The target is a transcription elongation factor from Thermoprotei.

Target sequence: MGSSSIRGARLGRRKKRRKVVKVVRRLPKIFQCPACGMVALTVSMDEVETETGPSKVAYIICNNPSCCLRAELYGLPMIFEPVDAYSKFVDLYNAGEVGVRFECASEGEERREGE

Starting nanobody, numbered sequentially along the chain: QVQLVESGGGLVQAGGSLRLSCAASGRTSSILLMGWFRQAQGKEREFVATIAWPNGRTYYTNSVKGRFTISRDDATNTVYLQMNSLKPEDTAIYYCAAAAKGIITYPESESQYNYWGQGTQVTVSS

Predicted starting complex, target first:
């Protein structure tokens, strides 16, 4: 366990504190999965046309191979970013108001584990 | 603003097949999901199958998986329900439904569907 000395040299940098805000904005959109607890949930978004104008669809995917949660949110406001869709998804998940599936895929053997 | 017209219902013997169609007209560019619910006599209306327009993803109730297939034709805004290996328990009025308003998060919930057809009867004799 001999790697602690490098960490001490980094703590005094003022430039790192400013970059924390930008790094958070630029980090991959990976979130904690409400079903399995792992930080493995990604959200991607597409634009689609609706009756009231354009809207967004969010695709929710947990990349934990022991979970594989899948869900879709349709009709989201155009201002929604992945974090907003994630927050909405978690609220809906906890309320039992979102359709979820658990669809694991394996390297050429997904059906064998897909129960 | 969206009108739905079902067709293809009828009487069929158990083990047989039927294909239902539902054509959408009006402001169809707003449709996000389109699919089928059914109501047997004396029962609550239940979800059967739906397909999402943006991504083509399909959703099925467990009792029809492997027997029913939903598909769509984007050019005509029509969905089809191919019903194979029909059972007397499949006897019901089948309603086409479309979701085009609000945020849709539970494709199996009938409360998320804003437009409904008048229904077509499917009767499966034993």
């Amino acid at each position: 366990m001999g790697s602690s000395s490098i960490r001490g040299a980094r703590l005094g940098r003022r430039k790192k504190r400013r970059k924390v805000v930008k790094v958070v904005r630029r980090l991959p959109k990976i979130f904690q999965c409400p079903a399995c607890g792992m930080v493995a949930l990604t959200v991607s978004m597409d634009e689609v046309e609706t009756e009231t104008g354009p809207s967004k669809v969010a695709y929710i995917i947990c990349n934990n191979p022991s979970c594989c949660l899948r869900a879709e949110l349709y009709g989201l406001p155009m201002i929604f970013e992945p974090v907003d869709a994630y927050s909405k998804f978690v609220d809906l998940y906890n309320a039992g108001e979102v359709g979820v599936r658990f669809e694991c895929a394996s390297e050429g053997e997904e059906r064998r584990e897909g129960e | 603003q969206v009108q739905l017209v079902e067709s293809g219902g009828g009487l069929v013997q158990a083990g047989g097949s039927l294909r239902l169609s539902c054509a959408a007209s009006g402001r169809t560019s707003s449709i996000l999901l389109m699919g089928w619910f059914r109501q047997a006599q004396g029962k609550e209306r239940e979800f059967v199958a739906t397909i999402a327009w943006p991504n083509g993803r399909t959703y099925y109730t467990n009792s029809v998986k492997g027997r029913f297939t939903i598909s769509r034709d984007d050019a005509t805004n029509t969905v089809y329900l191919q019903m194979n290996s029909l059972k007397p328990e499949d006897t019901a009025i089948y309603y086409c439904a479309a979701a085009a308003k609000g945020i849709i998060t539970y494709p199996e919930s009938e409360s998320q569907y804003n437009y409904w057809g008048q229904g077509t009867q499917v009767t499966v004799s034993s």

Nothing here was measured: all structures and effects on binding are computed predictions.

The first mutant carries R57Q in CDR2, where Arg57 forms a salt bridge with target Glu72 but also lies near target Arg101. The substitution is predicted to be advantageous. Gln57 only grazes target Glu72, Tyr74 and Arg101, so relief from charge repulsion may outweigh the lost bridge. This mutant becomes the parent, the design on which further substitutions are made and judged.

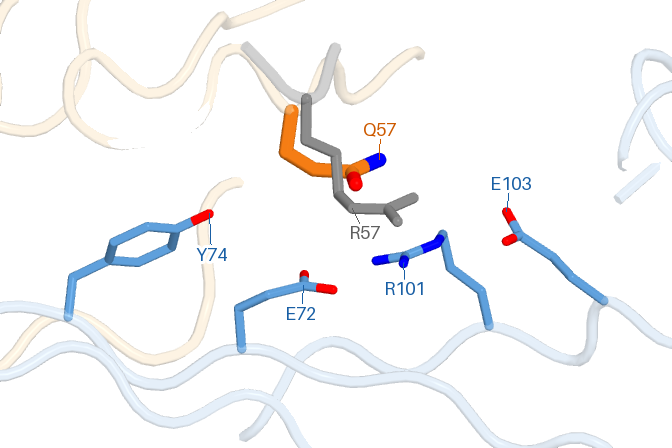
R57Q beside target Glu72, Tyr74 and Arg101, with the old side chain gray, the new one orange and target residues blue. Here and below, any dashes link polar atoms that lie close in one sampled model; the description keeps to bonds found in a majority of the models.

P54I, I103V and I104T come together. Pro54 in CDR2 rests on target Val48, Val57 and Tyr74; in CDR3, Ile103 lies against target Leu76 and Lys88, and Ile104 pairs its backbone with target Tyr74. The set is predicted to be severely damaging and is dropped. No reliable binding pose emerges, and no single substitution can be blamed.

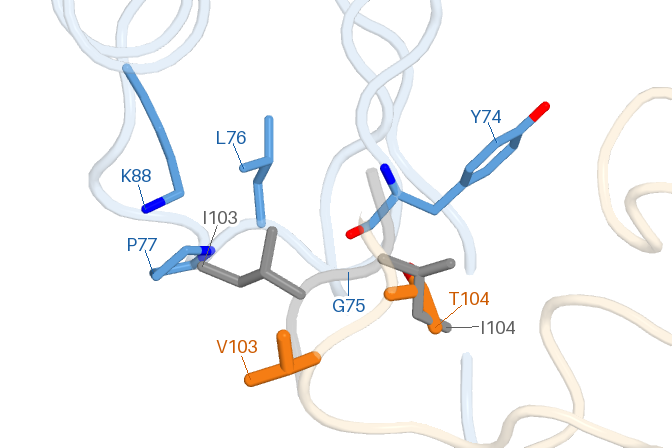
I103V and I104T laid onto the parent's pose, near target Tyr74, Leu76 and Lys88.

The next mutant combines S29N and L33F in CDR1 with I103Q. Ser29 hydrogen-bonds to target Glu51, Leu33 brushes target Tyr74, and Ile103 contacts target Leu76 and Lys88. Predicted to be tolerated, the combination leaves the parent in place. Asn29 barely reaches target Glu49, Phe33 packs against target Tyr74, and Gln103 hydrogen-bonds to target Lys88. Binder Lys101 gains a salt bridge to target Glu51 while CDR2 loses contacts, so gains and losses may cancel.

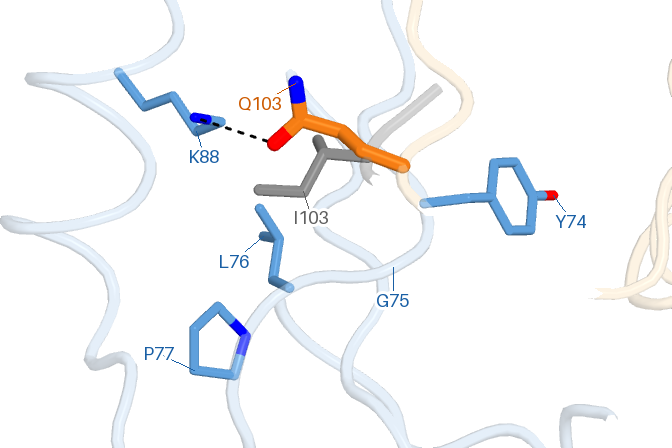
I103Q near target Leu76 and Lys88.

Y106P replaces a CDR3 tyrosine lying along target Glu97, Val98 and Gly99. It is predicted to be highly damaging and is discarded. The model finds no convincing pose; proline may distort the backbone beside binder Thr105, which hydrogen-bonds to this target loop.

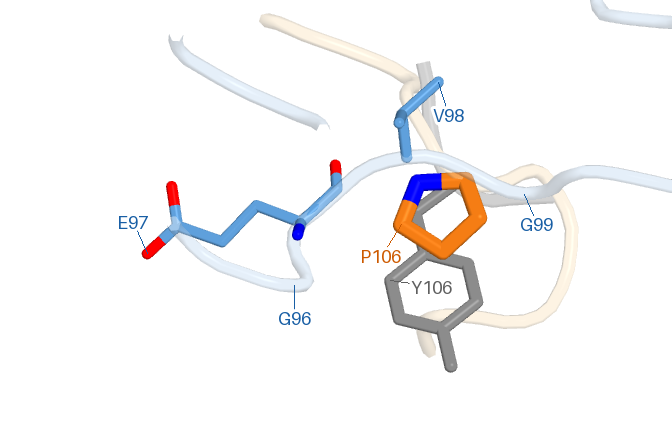
Y106P laid onto the parent's pose, beside target Glu97, Val98 and Gly99.

I103K alters the isoleucine that sits against target Leu76 and Lys88. This substitution is predicted to be severely damaging and is not kept. No dependable pose remains. Since neutral glutamine was accommodated here in a combined mutant, repulsion from target Lys88 is a plausible cause.

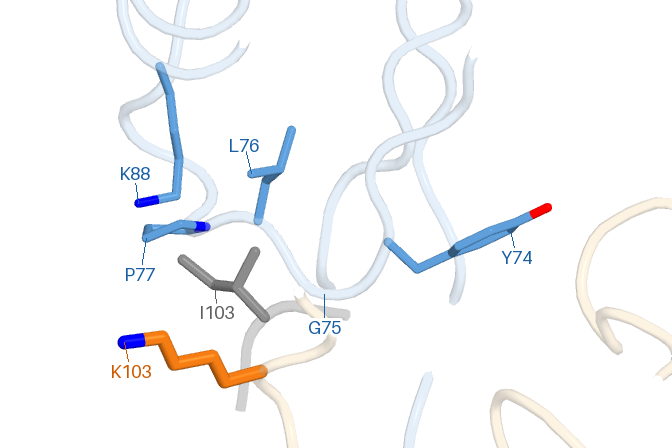
I103K laid onto the parent's pose, near target Leu76 and Lys88.

Y106N again removes the ring that covers target Glu97, Val98 and Gly99. The mutant is predicted to be advantageous and becomes the parent. Asn106 keeps contact with target Val98 and Gly99. The ring is evidently dispensable, though the contacts do not explain the gain.

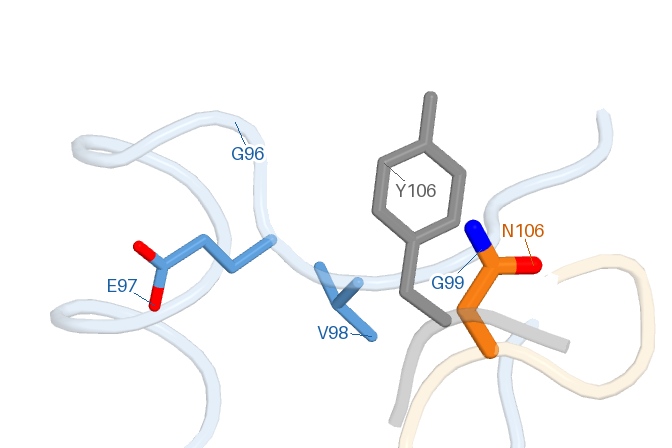
Y106N beside target Glu97, Val98 and Gly99.

In CDR3, P107I replaces a proline that only skims target Tyr74. It is predicted to be damaging, and the parent stands. Ile107 packs against that tyrosine and binder Asn55 gains a hydrogen bond to target Tyr59, so the cost may lie in lost loop rigidity or crowding.

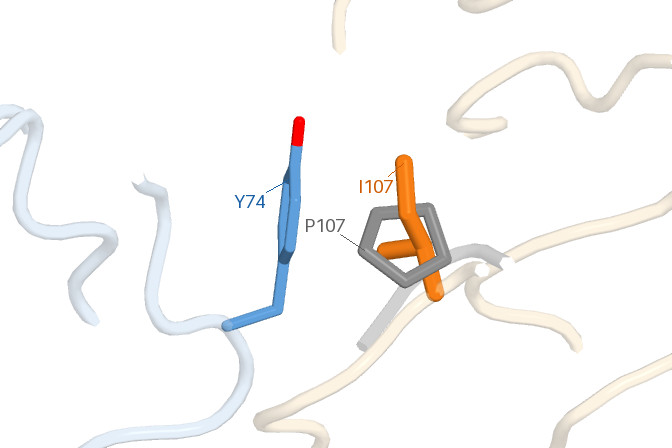
P107I beside target Tyr74.

W53F and N55Q are paired in CDR2. Trp53 has no lasting target contact, while Asn55 leans on target Tyr59. Together they are predicted to be advantageous, and both carry forward. Phe53 also stays clear of the target; Gln55 keeps its packing and hydrogen-bonds to target Tyr74. Its longer reach may help, but the two effects cannot be separated.

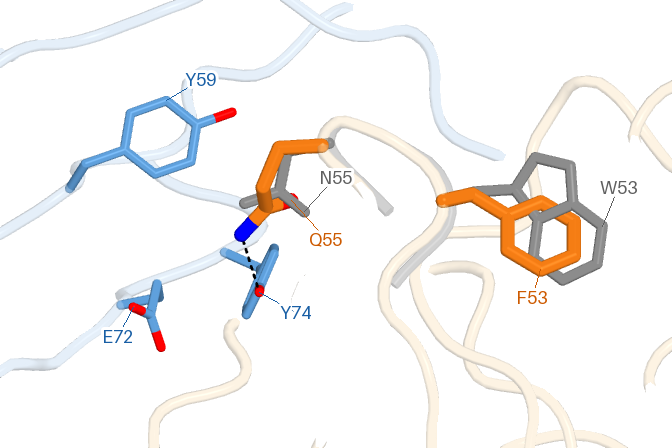
N55Q and W53F, with target Tyr59, Glu72 and Tyr74.

P107I is tried on this new parent, where Pro107 still just touches target Tyr74. Here it is predicted to be strongly damaging and is rejected. Ile107 packs on the ring and other contacts appear, but binder Ser30 leaves target Glu51 and binder Tyr59 loses its hydrogen bond to target Glu72. The isoleucine may be displacing its neighbors.

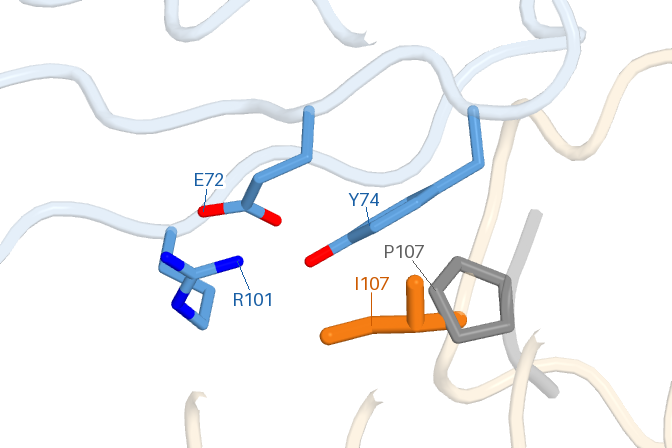
P107I near target Glu72, Tyr74 and Arg101.

Q57P changes a glutamine that now rests against target Arg101. The prediction is that it is damaging, so Gln57 stays. Pro57 packs on target Glu72, but binder Pro54 loses target Val48 and Tyr74, and binder Gln55 loses its packing on target Tyr59. Proline probably reshapes CDR2.

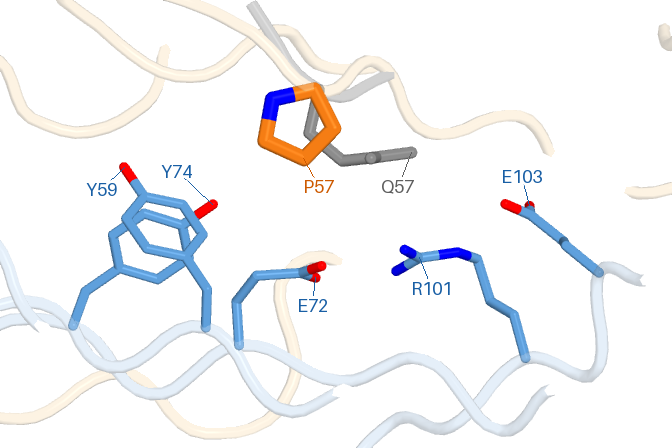
Q57P near target Tyr59, Glu72, Tyr74 and Arg101.

G102R adds a long, charged side chain to a CDR3 glycine in light contact with target Tyr74 and Gly75. It is predicted to be damaging and is set aside. Arg102 makes no firmer contact; binder Tyr59 gains packing on target Tyr74, but binder Ser30 loses target Glu51. The loop may need glycine's flexibility or small size.

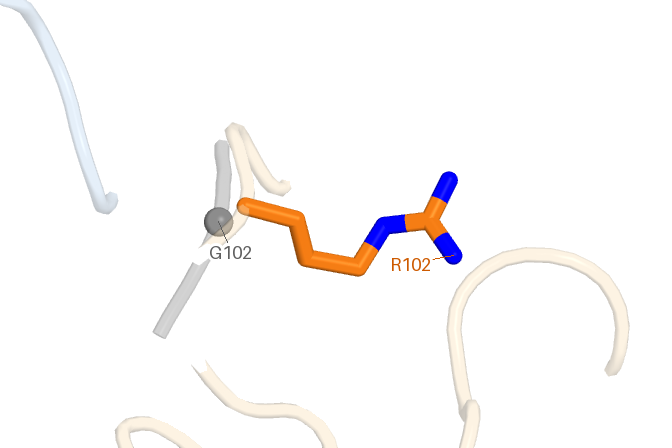
G102R, with no target residue close enough to be drawn.

Another mutant joins Q55N to P107I. Gln55 packs on target Tyr59 and hydrogen-bonds to target Tyr74, which Pro107 grazes. The pair is predicted to be damaging, leaving the parent unchanged. Asn55 retains only the packing, and Ile107 touches the target lightly. Target Tyr74 gains binder Leu32 but loses binder Ala52, Pro54 and the hydrogen bond from binder Tyr59, suggesting a poorer fit around its ring.

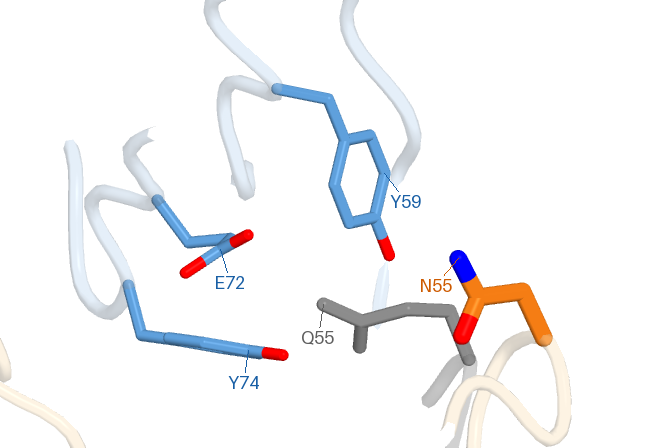
Q55N near target Tyr59, Glu72 and Tyr74.

Q55N and P107I are then combined with Y59V. Gln55 and Pro107 start as just described, and binder Tyr59, in CDR2, hydrogen-bonds to target Glu72 and Tyr74. This mutant is predicted to be advantageous and takes over as parent. Val59 packs on target Arg101, Asn55 on target Tyr59 and Ile107 on target Tyr74, while Gln57 hydrogen-bonds to target Glu72. Only Y59V distinguishes it from the preceding mutant, so valine earns the credit in this background, perhaps by making room for Ile107.

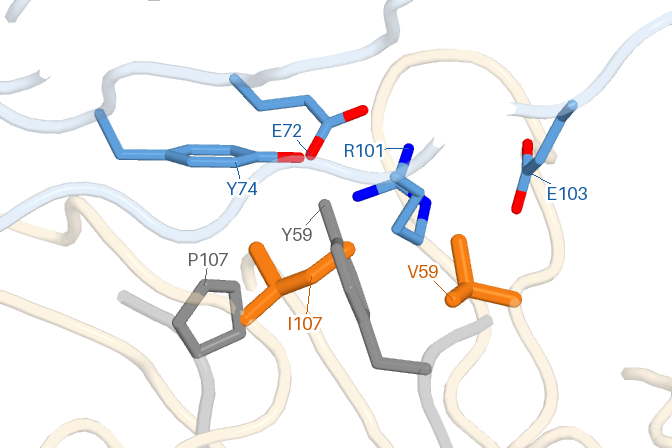
Y59V and P107I near target Glu72, Tyr74 and Arg101.

A100E affects a CDR3 alanine that lies against target Glu51 and pairs backbones with it. The substitution is predicted to be severely damaging and is abandoned. No credible pose is found, probably because a larger, acidic side chain crowds and repels that glutamate.

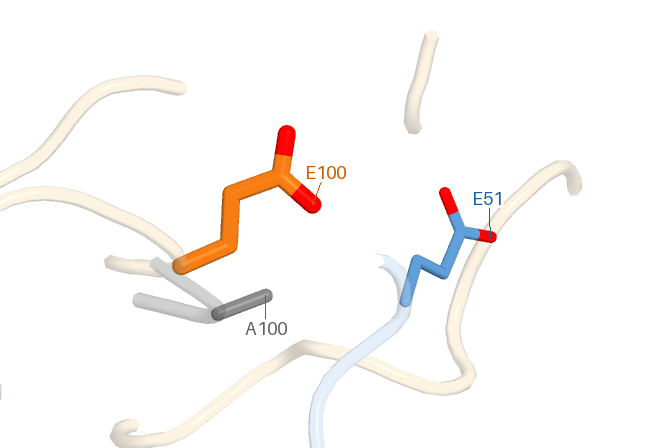
A100E beside target Glu51.

Q57R, V59Y and K101E are made together. Gln57 hydrogen-bonds to target Glu72, Val59 contacts target Arg101, and Lys101 in CDR3 packs on target Thr52 and forms a salt bridge with target Glu51. Predicted to be highly damaging, the set is not retained. The pose shifts: Arg57 moves onto target Tyr59, binder Tyr59 meets target Glu72 and Tyr74, and Glu101 has no steady partner. Charge reversal beside target Glu51 is a likely contributor, but two earlier substitutions are also undone.

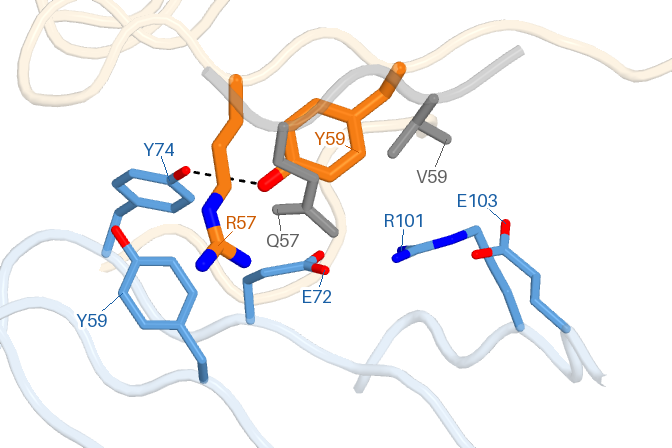
V59Y and Q57R near target Tyr59, Glu72, Tyr74 and Arg101.

Q57S shortens the side chain that hydrogen-bonds to target Glu72. It is predicted to be tolerated, with no gain, so the parent is kept. Ser57 makes no stable contact and binder Ile107 loses its packing on target Tyr74, suggesting that neither interaction is essential.

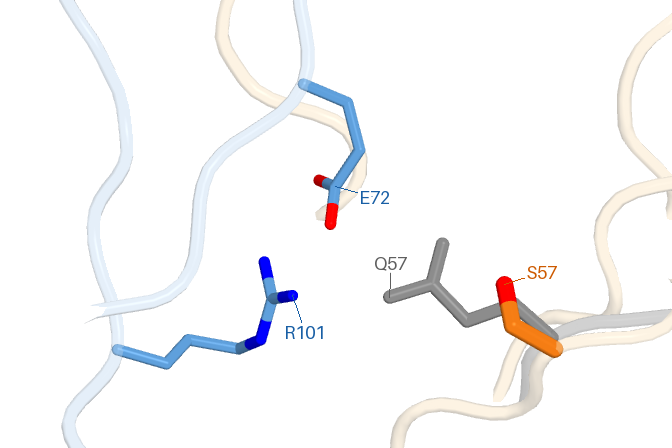
Q57S near target Glu72 and Arg101.

G102L puts a hydrophobic side chain on the glycine that brushes target Tyr74 and Gly75. It is predicted to be severely damaging and is dropped. No trustworthy pose results. As with arginine, the position seems to lack room or to need a backbone shape that glycine allows.

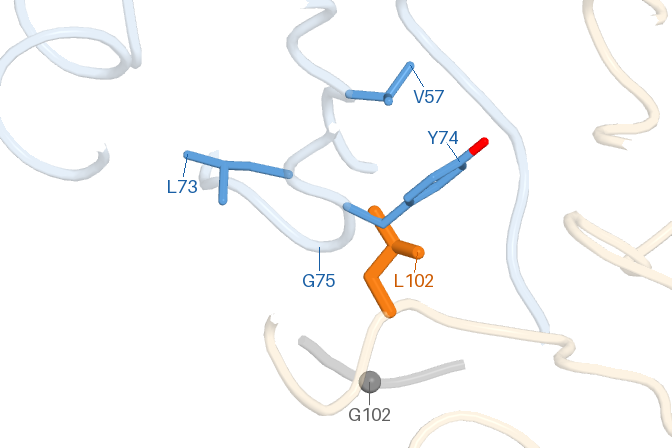
G102L laid onto the parent's pose, near target Val57, Leu73, Tyr74 and Gly75.

The best design carries W53F, R57Q, Y59V, Y106N and P107I, with Asn55 restored. It is predicted to be far better than the start, and its interface is modelled with confidence.

Final nanobody: QVQLVESGGGLVQAGGSLRLSCAASGRTSSILLMGWFRQAQGKEREFVATIAFPNGQTVYTNSVKGRFTISRDDATNTVYLQMNSLKPEDTAIYYCAAAAKGIITNIESESQYNYWGQGTQVTVSS

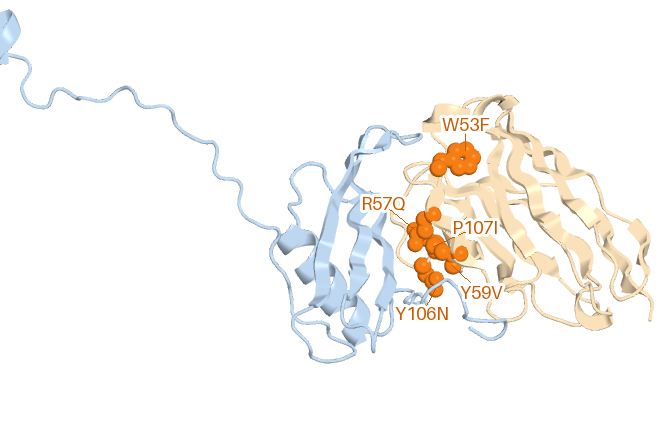
The final complex, with the target pale blue, the binder pale orange and side chains that differ from the start as orange spheres.

The predictions favor a binder that surrounds target Tyr74 with hydrophobic side chains, here Leu32, Leu33, Ile104 and Ile107, and pairs its CDR3 backbone with the target: Ala100 with target Glu51, Ile104 with target Tyr74 and Thr105 with target Gly99. Thr105, never varied, also packs on target Leu73, Leu92 and Val98. Around target Glu51, the models favor a small residue at binder position 100 and a positive one at 101, supported by binder Ser30 and Tyr115.

Facing target Glu72 and Arg101, they favor a neutral polar residue at binder position 57 and, when Ile107 is present, a compact valine at 59. Glycine suits binder position 102, an uncharged residue 103 and asparagine 106. The predictions argue against like charges near target Glu51, Lys88 or Arg101, proline at binder positions 57 or 106, bulk at 102, and Ile107 combined with binder Tyr59.